How does a small helical protein hold on to a surface crowded with positive charge? Our site presents a run of basic residues, R37, R39 and R40, along with K65, R71, K108 and R117. These side chains offer charged tips for pairing and long hydrocarbon stems for packing, but they are flexible and comfortable in water, so a binder has to compete with solvent for them.

The target is an aminoacyl-tRNA synthetase class I anticodon-binding domain-containing protein from a Candidatus Aminicenantes bacterium. Every structure and outcome here comes from computation, and none from experiment.

The target sequence: MLPYVREELKNSGLWVDEFENKQRKWFSRLVGLLKQRNRRITDFTPRARPFLSDDYPMEEEAVSKYLKDERLKLLLPKLIQDFSECGDFTAEKVETIIRKRAEKEGVKAALFIHALRVIVLGMKVSPGIFEVLELIGRRKTIKRVQAYFEMQ

Our starting point, a 69-residue minibinder with three helices: SEEEENIEGMIEEVEEALLFYRDSLREGVSEERAREMLEIAVKYVLRDYGPDDPELIRIARELVRRFLG

Predicted structure:
């Protein structure tokens, strides 16, 4: 699997040598996370792209389904402010922040979870979202949310 | 209602996970691996919609049971 993944990522312009040294642990976590939903080895590169690049497709159906709720314009800025103010950006802390903000605003956490999944990955299906956000990281998460609303 | 939409959303995603399970078997994934992937997917769907909600847990389990049935 790993030699195929390396070659496929090289062919797609997404490979960096640090995945075998300085970022080996991070990359191993990415591979492990994506295997939860991959039926075929050829599924890896399309699903990995948002973790490896800011150039990834936004599925039209996912955007239409999850990003058109009018509440998101007011609430997502509050949520990413919470992200900017938290300590370590771990899956556990991210989950707590999302649920606390949802409770405070009187909405279901799913509103935020689906929106974030589509914004940071471009798709409506993923492995565990909080683990996804941890791997994407705080800075990219905030930047992608901000970029989405700047394009509105 | 918001609660009704939440339940419907969860049902849709559990059903998508079940179709993913079926398609995996058809593509030659072992039943053991396909079932493992399904269990993880349903766990995360429930976590998205309400991991401590007994009604959602009951509905998700029933959907899985009837589909595998």
């Amino acid at each position: 699997m790993l030699p195929y993944v390396r070659e496929e990522l090289k062919n797609s312009g997404l490979w960096v040598d640090e995945f075998e040294n300085k970022q080996r642990k991070w990359f191993s976590r990415l591979v492990g996370l994506l295997k939860q939903r991959n039926r075929r080895i050829t599924d890896f590169t399309p699903r990995a792209r948002p973790f490896l690049s800011d150039d990834y497709p936004m599925e039209e159906e996912a955007v239409s389904k999850y990003l058109k709720d009018e509440r998101l314009k007011l609430l997502l800025p509050k949520l990413i402010q919470d992200f900017s103010e938290c300590g370590d950006f771990t899956a556990e802390k991210v989950e707590t922040i999302i649920r606390k903000r949802a409770e405070k605003e009187g909405v279901k956490a799913a509103l935020f979870i689906h929106a974030l999944r589509v914004i940071v990955l471009g798709m409506k299906v993923s492995p565990g979202i909080f683990e996804v956000l941890e791997l994407i990281g705080r800075r990219k998460t905030i930047k992608r949310v901000q970029a989405y609303f700047e394009m509105q | 209602s918001e609660e009704e939409e939440n339940i419907e959303g969860m049902i849709e995603e559990v059903e998508e996970a079940l179709l993913f399970y079926r398609d995996s078997l058809r593509e030659g994934v072992s039943e053991e691996r396909a079932r493992e992937m399904l269990e993880i997917a349903v766990k995360y769907v429930l976590r998205d919609y309400g991991p401590d909600d007994p009604e959602l847990i009951r509905i998700a389990r029933e959907l899985v049971r009837r589909f595998l049935g």

Each variant is compared with the parent, meaning the best design up to that point. Changes are always in the binder, and the residues they contact belong to the target.

We begin with E3Q, in the first helix, where E3 forms a salt bridge with the target's K108. This variant is predicted to underperform the parent by a wide margin, and no reliable binding arrangement emerges. Glutamine keeps roughly the shape of glutamate without its charge, which suggests that the charge is what counts here.

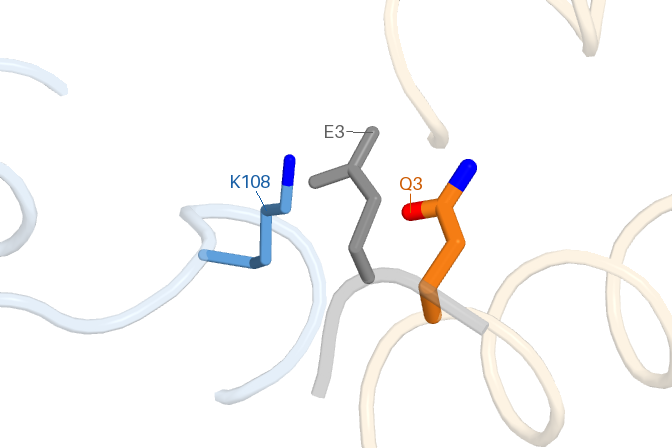
E3Q beside the target's K108, with the old side chain in gray, the new one in orange and target residues in blue. Each close-up shows one of several predicted models, with close polar atoms joined by dashes; the text follows the consensus of the predictions, so the two can differ.

Now take Y49F, in the second helix. Y49 rests against A110 and H114 and hydrogen-bonds to H114. After this change, the binder likely binds far more loosely, and the model cannot place it with confidence. Only a hydroxyl has gone, so that polar group may help fix the ring against the histidine.

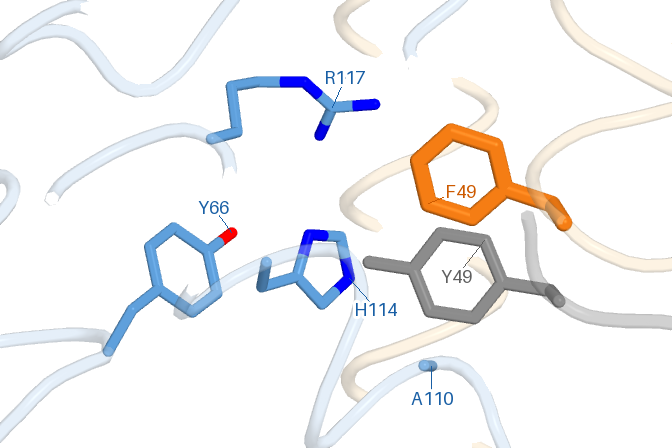
Y49F with the target's Y66, A110, H114 and R117.

Next comes E16P+F20H+R33S+R47E. E16 grazes K124, F20 lies on R37 and R39, and R33 hydrogen-bonds to the backbone of K35 and N38. R47 pairs with E131, leans on F130 and hydrogen-bonds through its backbone to R99. Once these changes are made, the modelled interaction is severely undermined, leaving no trustworthy pose. Proline within a helix and an acid facing E131 are both suspects, but we cannot separate them from the rest.

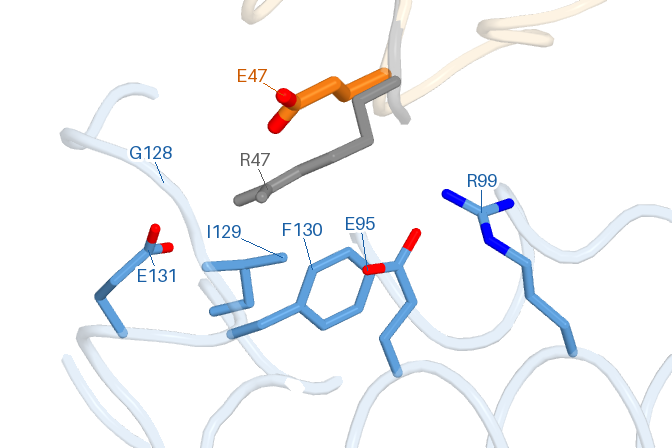
R47E among the target's E95, R99, F130 and E131.

In E3R+N6V+Y44H+R47E, we replace both residues that contact K108, E3 and N6, together with Y44, which sits against G128, and R47, the partner of E131. Predicted binding goes down sharply, with no dependable complex. Both charge reversals could turn attraction into repulsion, though no single change can be blamed.

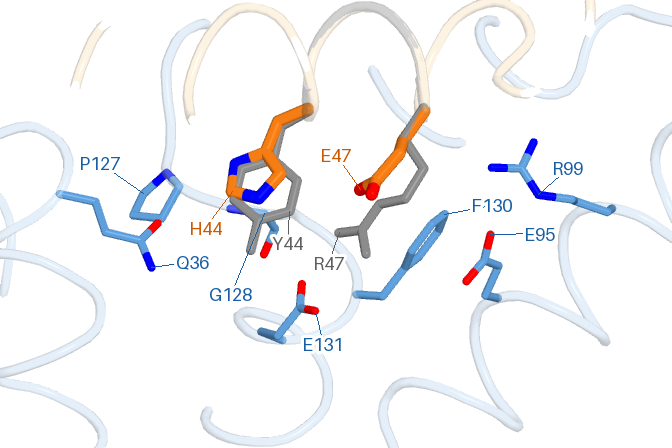
R47E and Y44H, laid onto the parent's pose, near the target's Q36, E95, R99, P127 and E131.

Consider N6H on its own, at the asparagine that lies against K108. Per the model, it probably boosts affinity greatly, and it becomes the new parent. H6 still contacts K108, perhaps giving the lysine's stem a broader, flatter surface. Elsewhere, Y44 picks up P127, while E2 loses its packing with K108, F20 with R37 and Y49 with A110. These contacts do not really explain so large a gain.

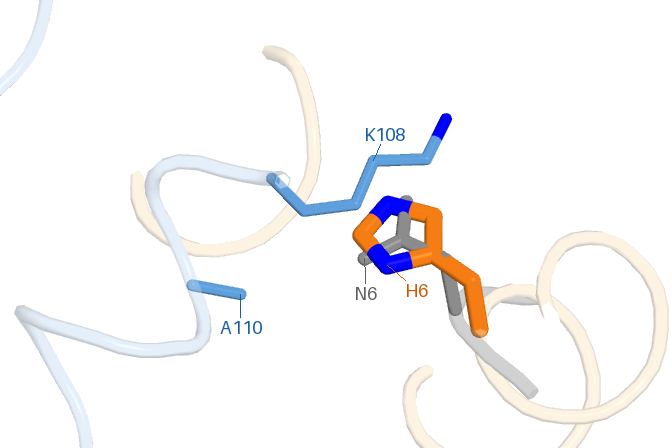
N6H next to the target's K108 and A110.

With H6 in place, we turn to E13I+F20M+R33E+R47M. E13 hydrogen-bonds to H114, F20 lies on R39, R33 reaches the backbone of K35, and R47 pairs with E131. Under these changes, computed affinity moves steeply downward, and the binder finds no convincing position. None of the replacements at 13, 33 and 47 can reproduce the old side chain's polar bond, which may account for it.

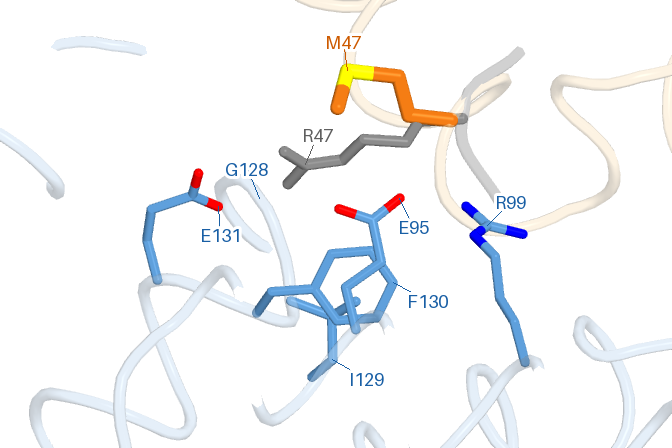
R47M, laid onto the parent's pose, near the target's E95, R99, F130 and E131.

F20D+E27L+I40Q+Y44L involves both of the first two helices. F20 and E27 lie against R39, and E27 also forms salt bridges with R39 and R40. I40 touches Q36, and Y44 covers P127 and G128. Set against the parent, this variant is predicted to fall far short, without a credible pose. Removing both the ring and the acid that hold R39 is one plausible cause.

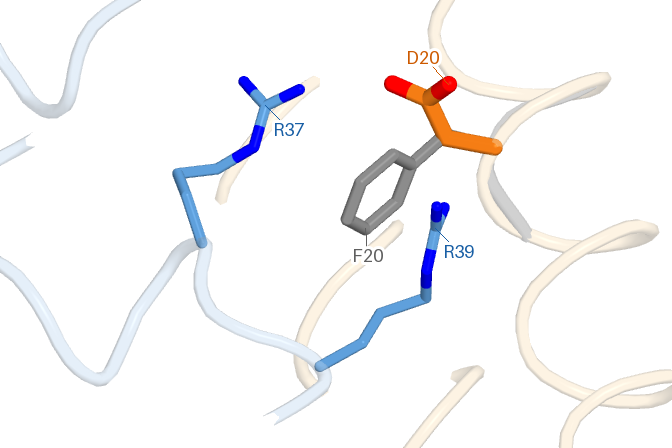
F20D, laid onto the parent's pose, beside the target's R37 and R39.

What about E16R, at a first-helix glutamate that only brushes K124? After this change, the binder likely binds much more loosely, and its placement becomes uncertain. Arginine would bring positive charge close to a lysine, so even a residue with little direct contact may matter electrostatically.

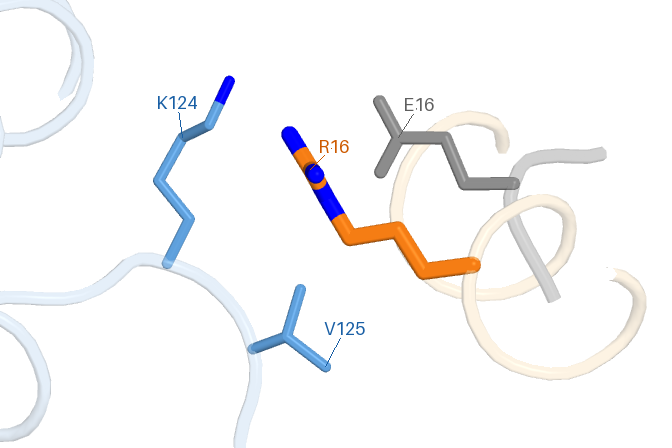
E16R near the target's K124 and V125.

In E2N+F20L+E27R+R47H, the outgoing residues are E2, which pairs with R71, F20 on R39, E27 with R39 and R40, and R47 with E131. Once these are swapped, the predicted interaction is badly weakened, and no pose can be trusted. Salt bridges across the site are probably lost together, and R27 would face arginines.

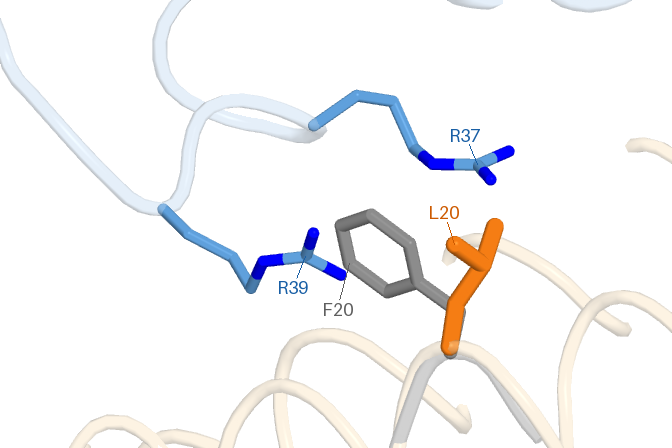
F20L, laid onto the parent's pose, with the target's R37 and R39.

F20Y+E27R+I40L+R47G again replaces F20 and E27 beside R39, along with I40 at Q36 and R47 at F130 and E131. What happens to modelled binding is that it drops a long way, with no settled arrangement. The changes at 20 and 40 look conservative, so suspicion falls on the charge reversal at 27 and the helix-loosening glycine at 47, although neither is isolated.

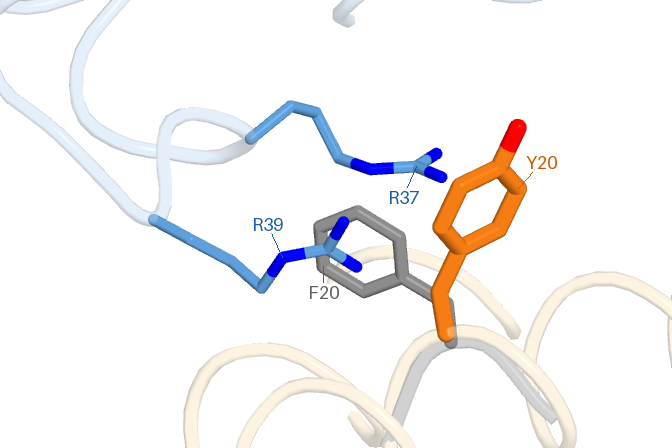
F20Y, laid onto the parent's pose, next to the target's R37 and R39.

We return to Y49F, now in the H6 parent, where Y49 both touches and hydrogen-bonds to H114. Per the model, it probably lowers affinity a great deal. This time we have a pose to inspect: F49 still lies on H114, but the hydrogen bond is gone, and farther away V29 leaves R39 and M37 leaves Q36. Both backgrounds thus suggest that the hydroxyl helps seat the binder.

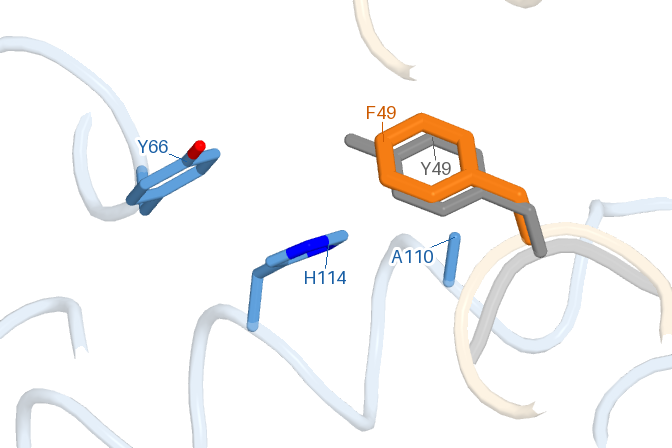
Y49F alongside the target's Y66, A110 and H114.

Now look at E8R+I40N+Y44D+F67V. E8 in the first helix and F67 in the third make no lasting contact with the target, while I40 lies on Q36 and Y44 on P127 and G128. Under these changes, predicted affinity moves upward, and this variant takes over as parent.

D44 keeps the contact with P127, adds a salt bridge to R37 and hydrogen-bonds to the backbone of G128. N40 only skims Q36, M37 lets go of it, and R8 and V67 have no steady partners. Meanwhile, S24 gains a hydrogen bond to R39, and R47 a salt bridge to E95. A short acid suits a spot between an arginine and exposed backbone, so D44 is an appealing explanation, but the credit belongs to the whole set.

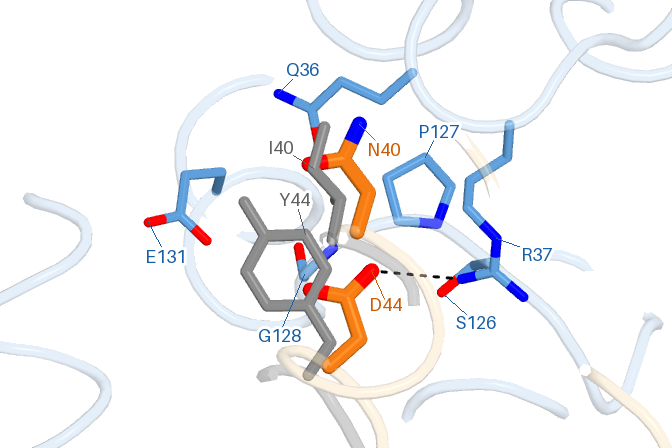
Y44D and I40N near the target's Q36, R37, P127 and G128.

From this parent we make E16R+F20L+E27R+D48S. E16 is at the edge of K124, F20 lies on R39, E27 pairs with R39 and R40, and D48 pairs with R117 while touching I113. In the prediction, this variant trails the parent badly.

R16 contacts V125 but sits close to the like charge of K124, consistent with our reading of E16R alone. L20 still meets R39, R27 hardly does, and S48 keeps only a hydrogen bond to R117. E13 switches from H114 to R117, and S24 and V29 lose R39. Stripping acids from so basic a surface is the likely cost.

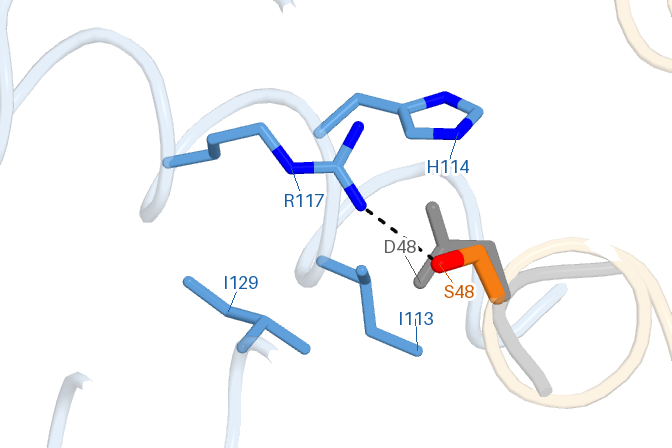
D48S with the target's I113, H114, R117 and I129.

E16A+F20Q+E27M+V29Y replaces E16, near K124, and the residues at 20, 27 and 29 that gather around R39, including the acid that also pairs with R40. After these changes, the binder likely binds far more weakly, and the model offers no firm placement. No positive charge is added, so losing acids or reshaping the cradle around R39 may be damaging enough.

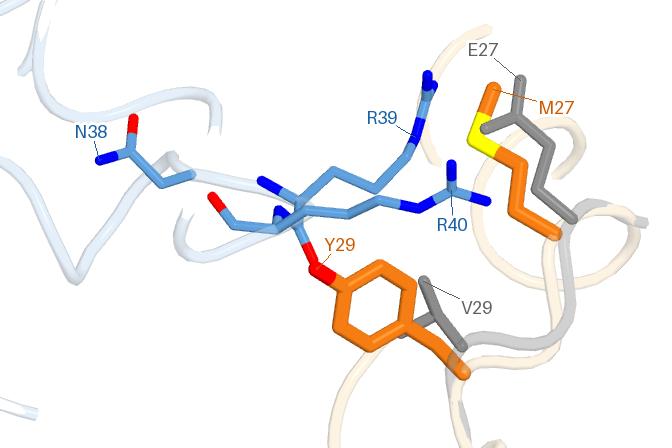
E27M and V29Y, laid onto the parent's pose, by the target's N38, R39 and R40.

R47H alone alters the second-helix arginine that now bridges E95 and E131, leans on F130 and bonds through its backbone to R99. Once it is made, the computed interaction is strongly undermined. H47 keeps the F130 and R99 contacts, and it touches and hydrogen-bonds to E95, but the salt bridges vanish. A shorter, mostly neutral side chain apparently cannot serve this acidic patch, which fits the poor showing of every set that replaced R47.

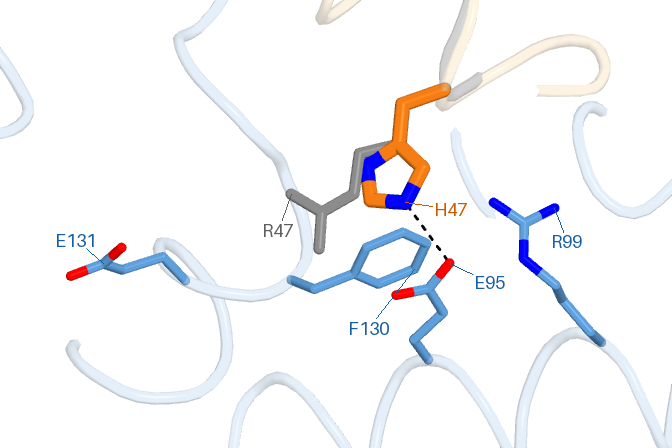
R47H surrounded by the target's E95, R99, F130 and E131.

P51Q lies in the loop after the second helix, where the proline rests against R99. With this change, predicted binding goes down, though less dramatically than with R47H. Q51 hydrogen-bonds to E95 and gives up R99. An exposed hydrogen bond may be poor compensation for proline's packing and rigidity.

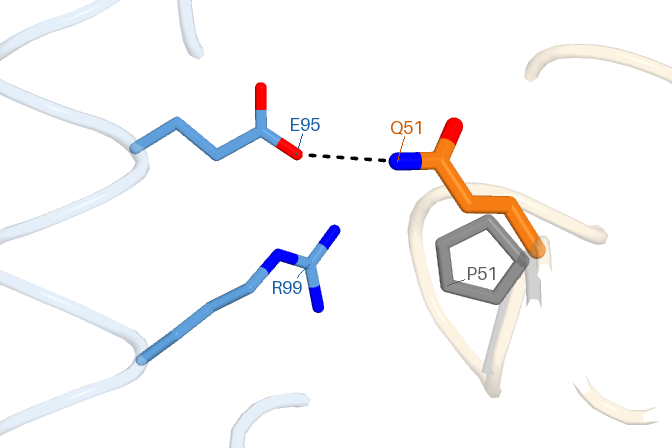
P51Q beside the target's E95 and R99.

E12P takes us back to the first helix, where E12 forms a salt bridge with K65. Per the model, it probably lowers affinity substantially. P12 just grazes Y66, and the binder shifts: E2 loses R71, and E3 and H6 lose K108, while E13 gains R117 and both E13 and E16 meet V125. Proline removes the charge and probably distorts the helix, which would explain why the start of the chain comes away.

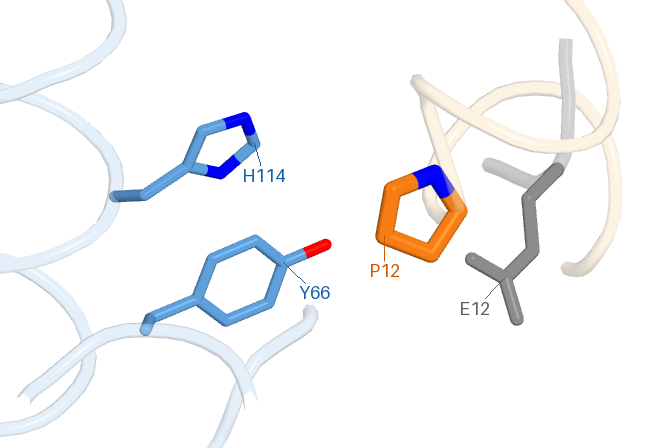
E12P near the target's Y66 and H114, with the parent laid onto the new pose.

The best design overall therefore carries N6H together with E8R+I40N+Y44D+F67V. It is predicted to bind far better than the starting design, with a confidently modelled interface.

Its sequence: SEEEEHIRGMIEEVEEALLFYRDSLREGVSEERAREMLENAVKDVLRDYGPDDPELIRIARELVRRVLG

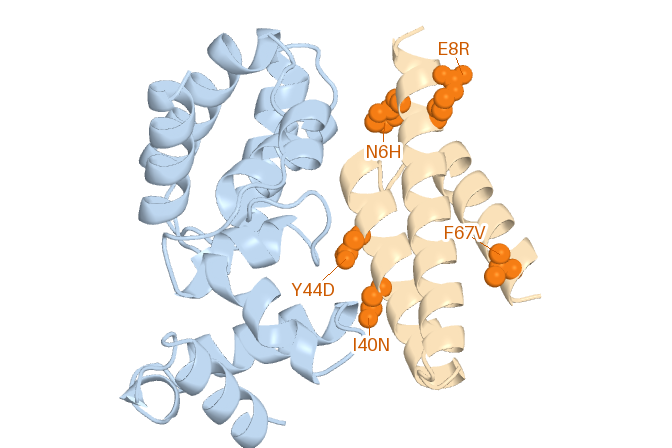
The whole final complex, with the target in pale blue, the binder in pale orange and side chains that differ from the start as orange spheres.

So what does this target want? The predictions favor binder acids placed against its basic residues: E2 at R71, E3 at K108, E12 at K65, E27 at R39 and R40, D44 at R37 and D48 at R117. Of these, only position 3 was probed by a lone change that simply removes the charge. Where the target turns acidic, at E95 and E131, they favor a long, positive arginine at binder position 47.

Around those charges, they favor histidine at 6 against K108, proline at 51 against R99, and tyrosine at 49 against H114, although the tyrosine's hydrogen bond is not evident in the final model. F20, S24 and V29 surround R39, E13 hydrogen-bonds to Y66 and H114, and R33 holds the backbone of K35 and N38, but none of these was tested alone.

The predictions argue against arginine at 16 and probably at 27, against proline within the first helix, and against assuming that a similar shape will do: removing just the charge at 3 or the hydroxyl at 49 is enough to cut predicted binding sharply.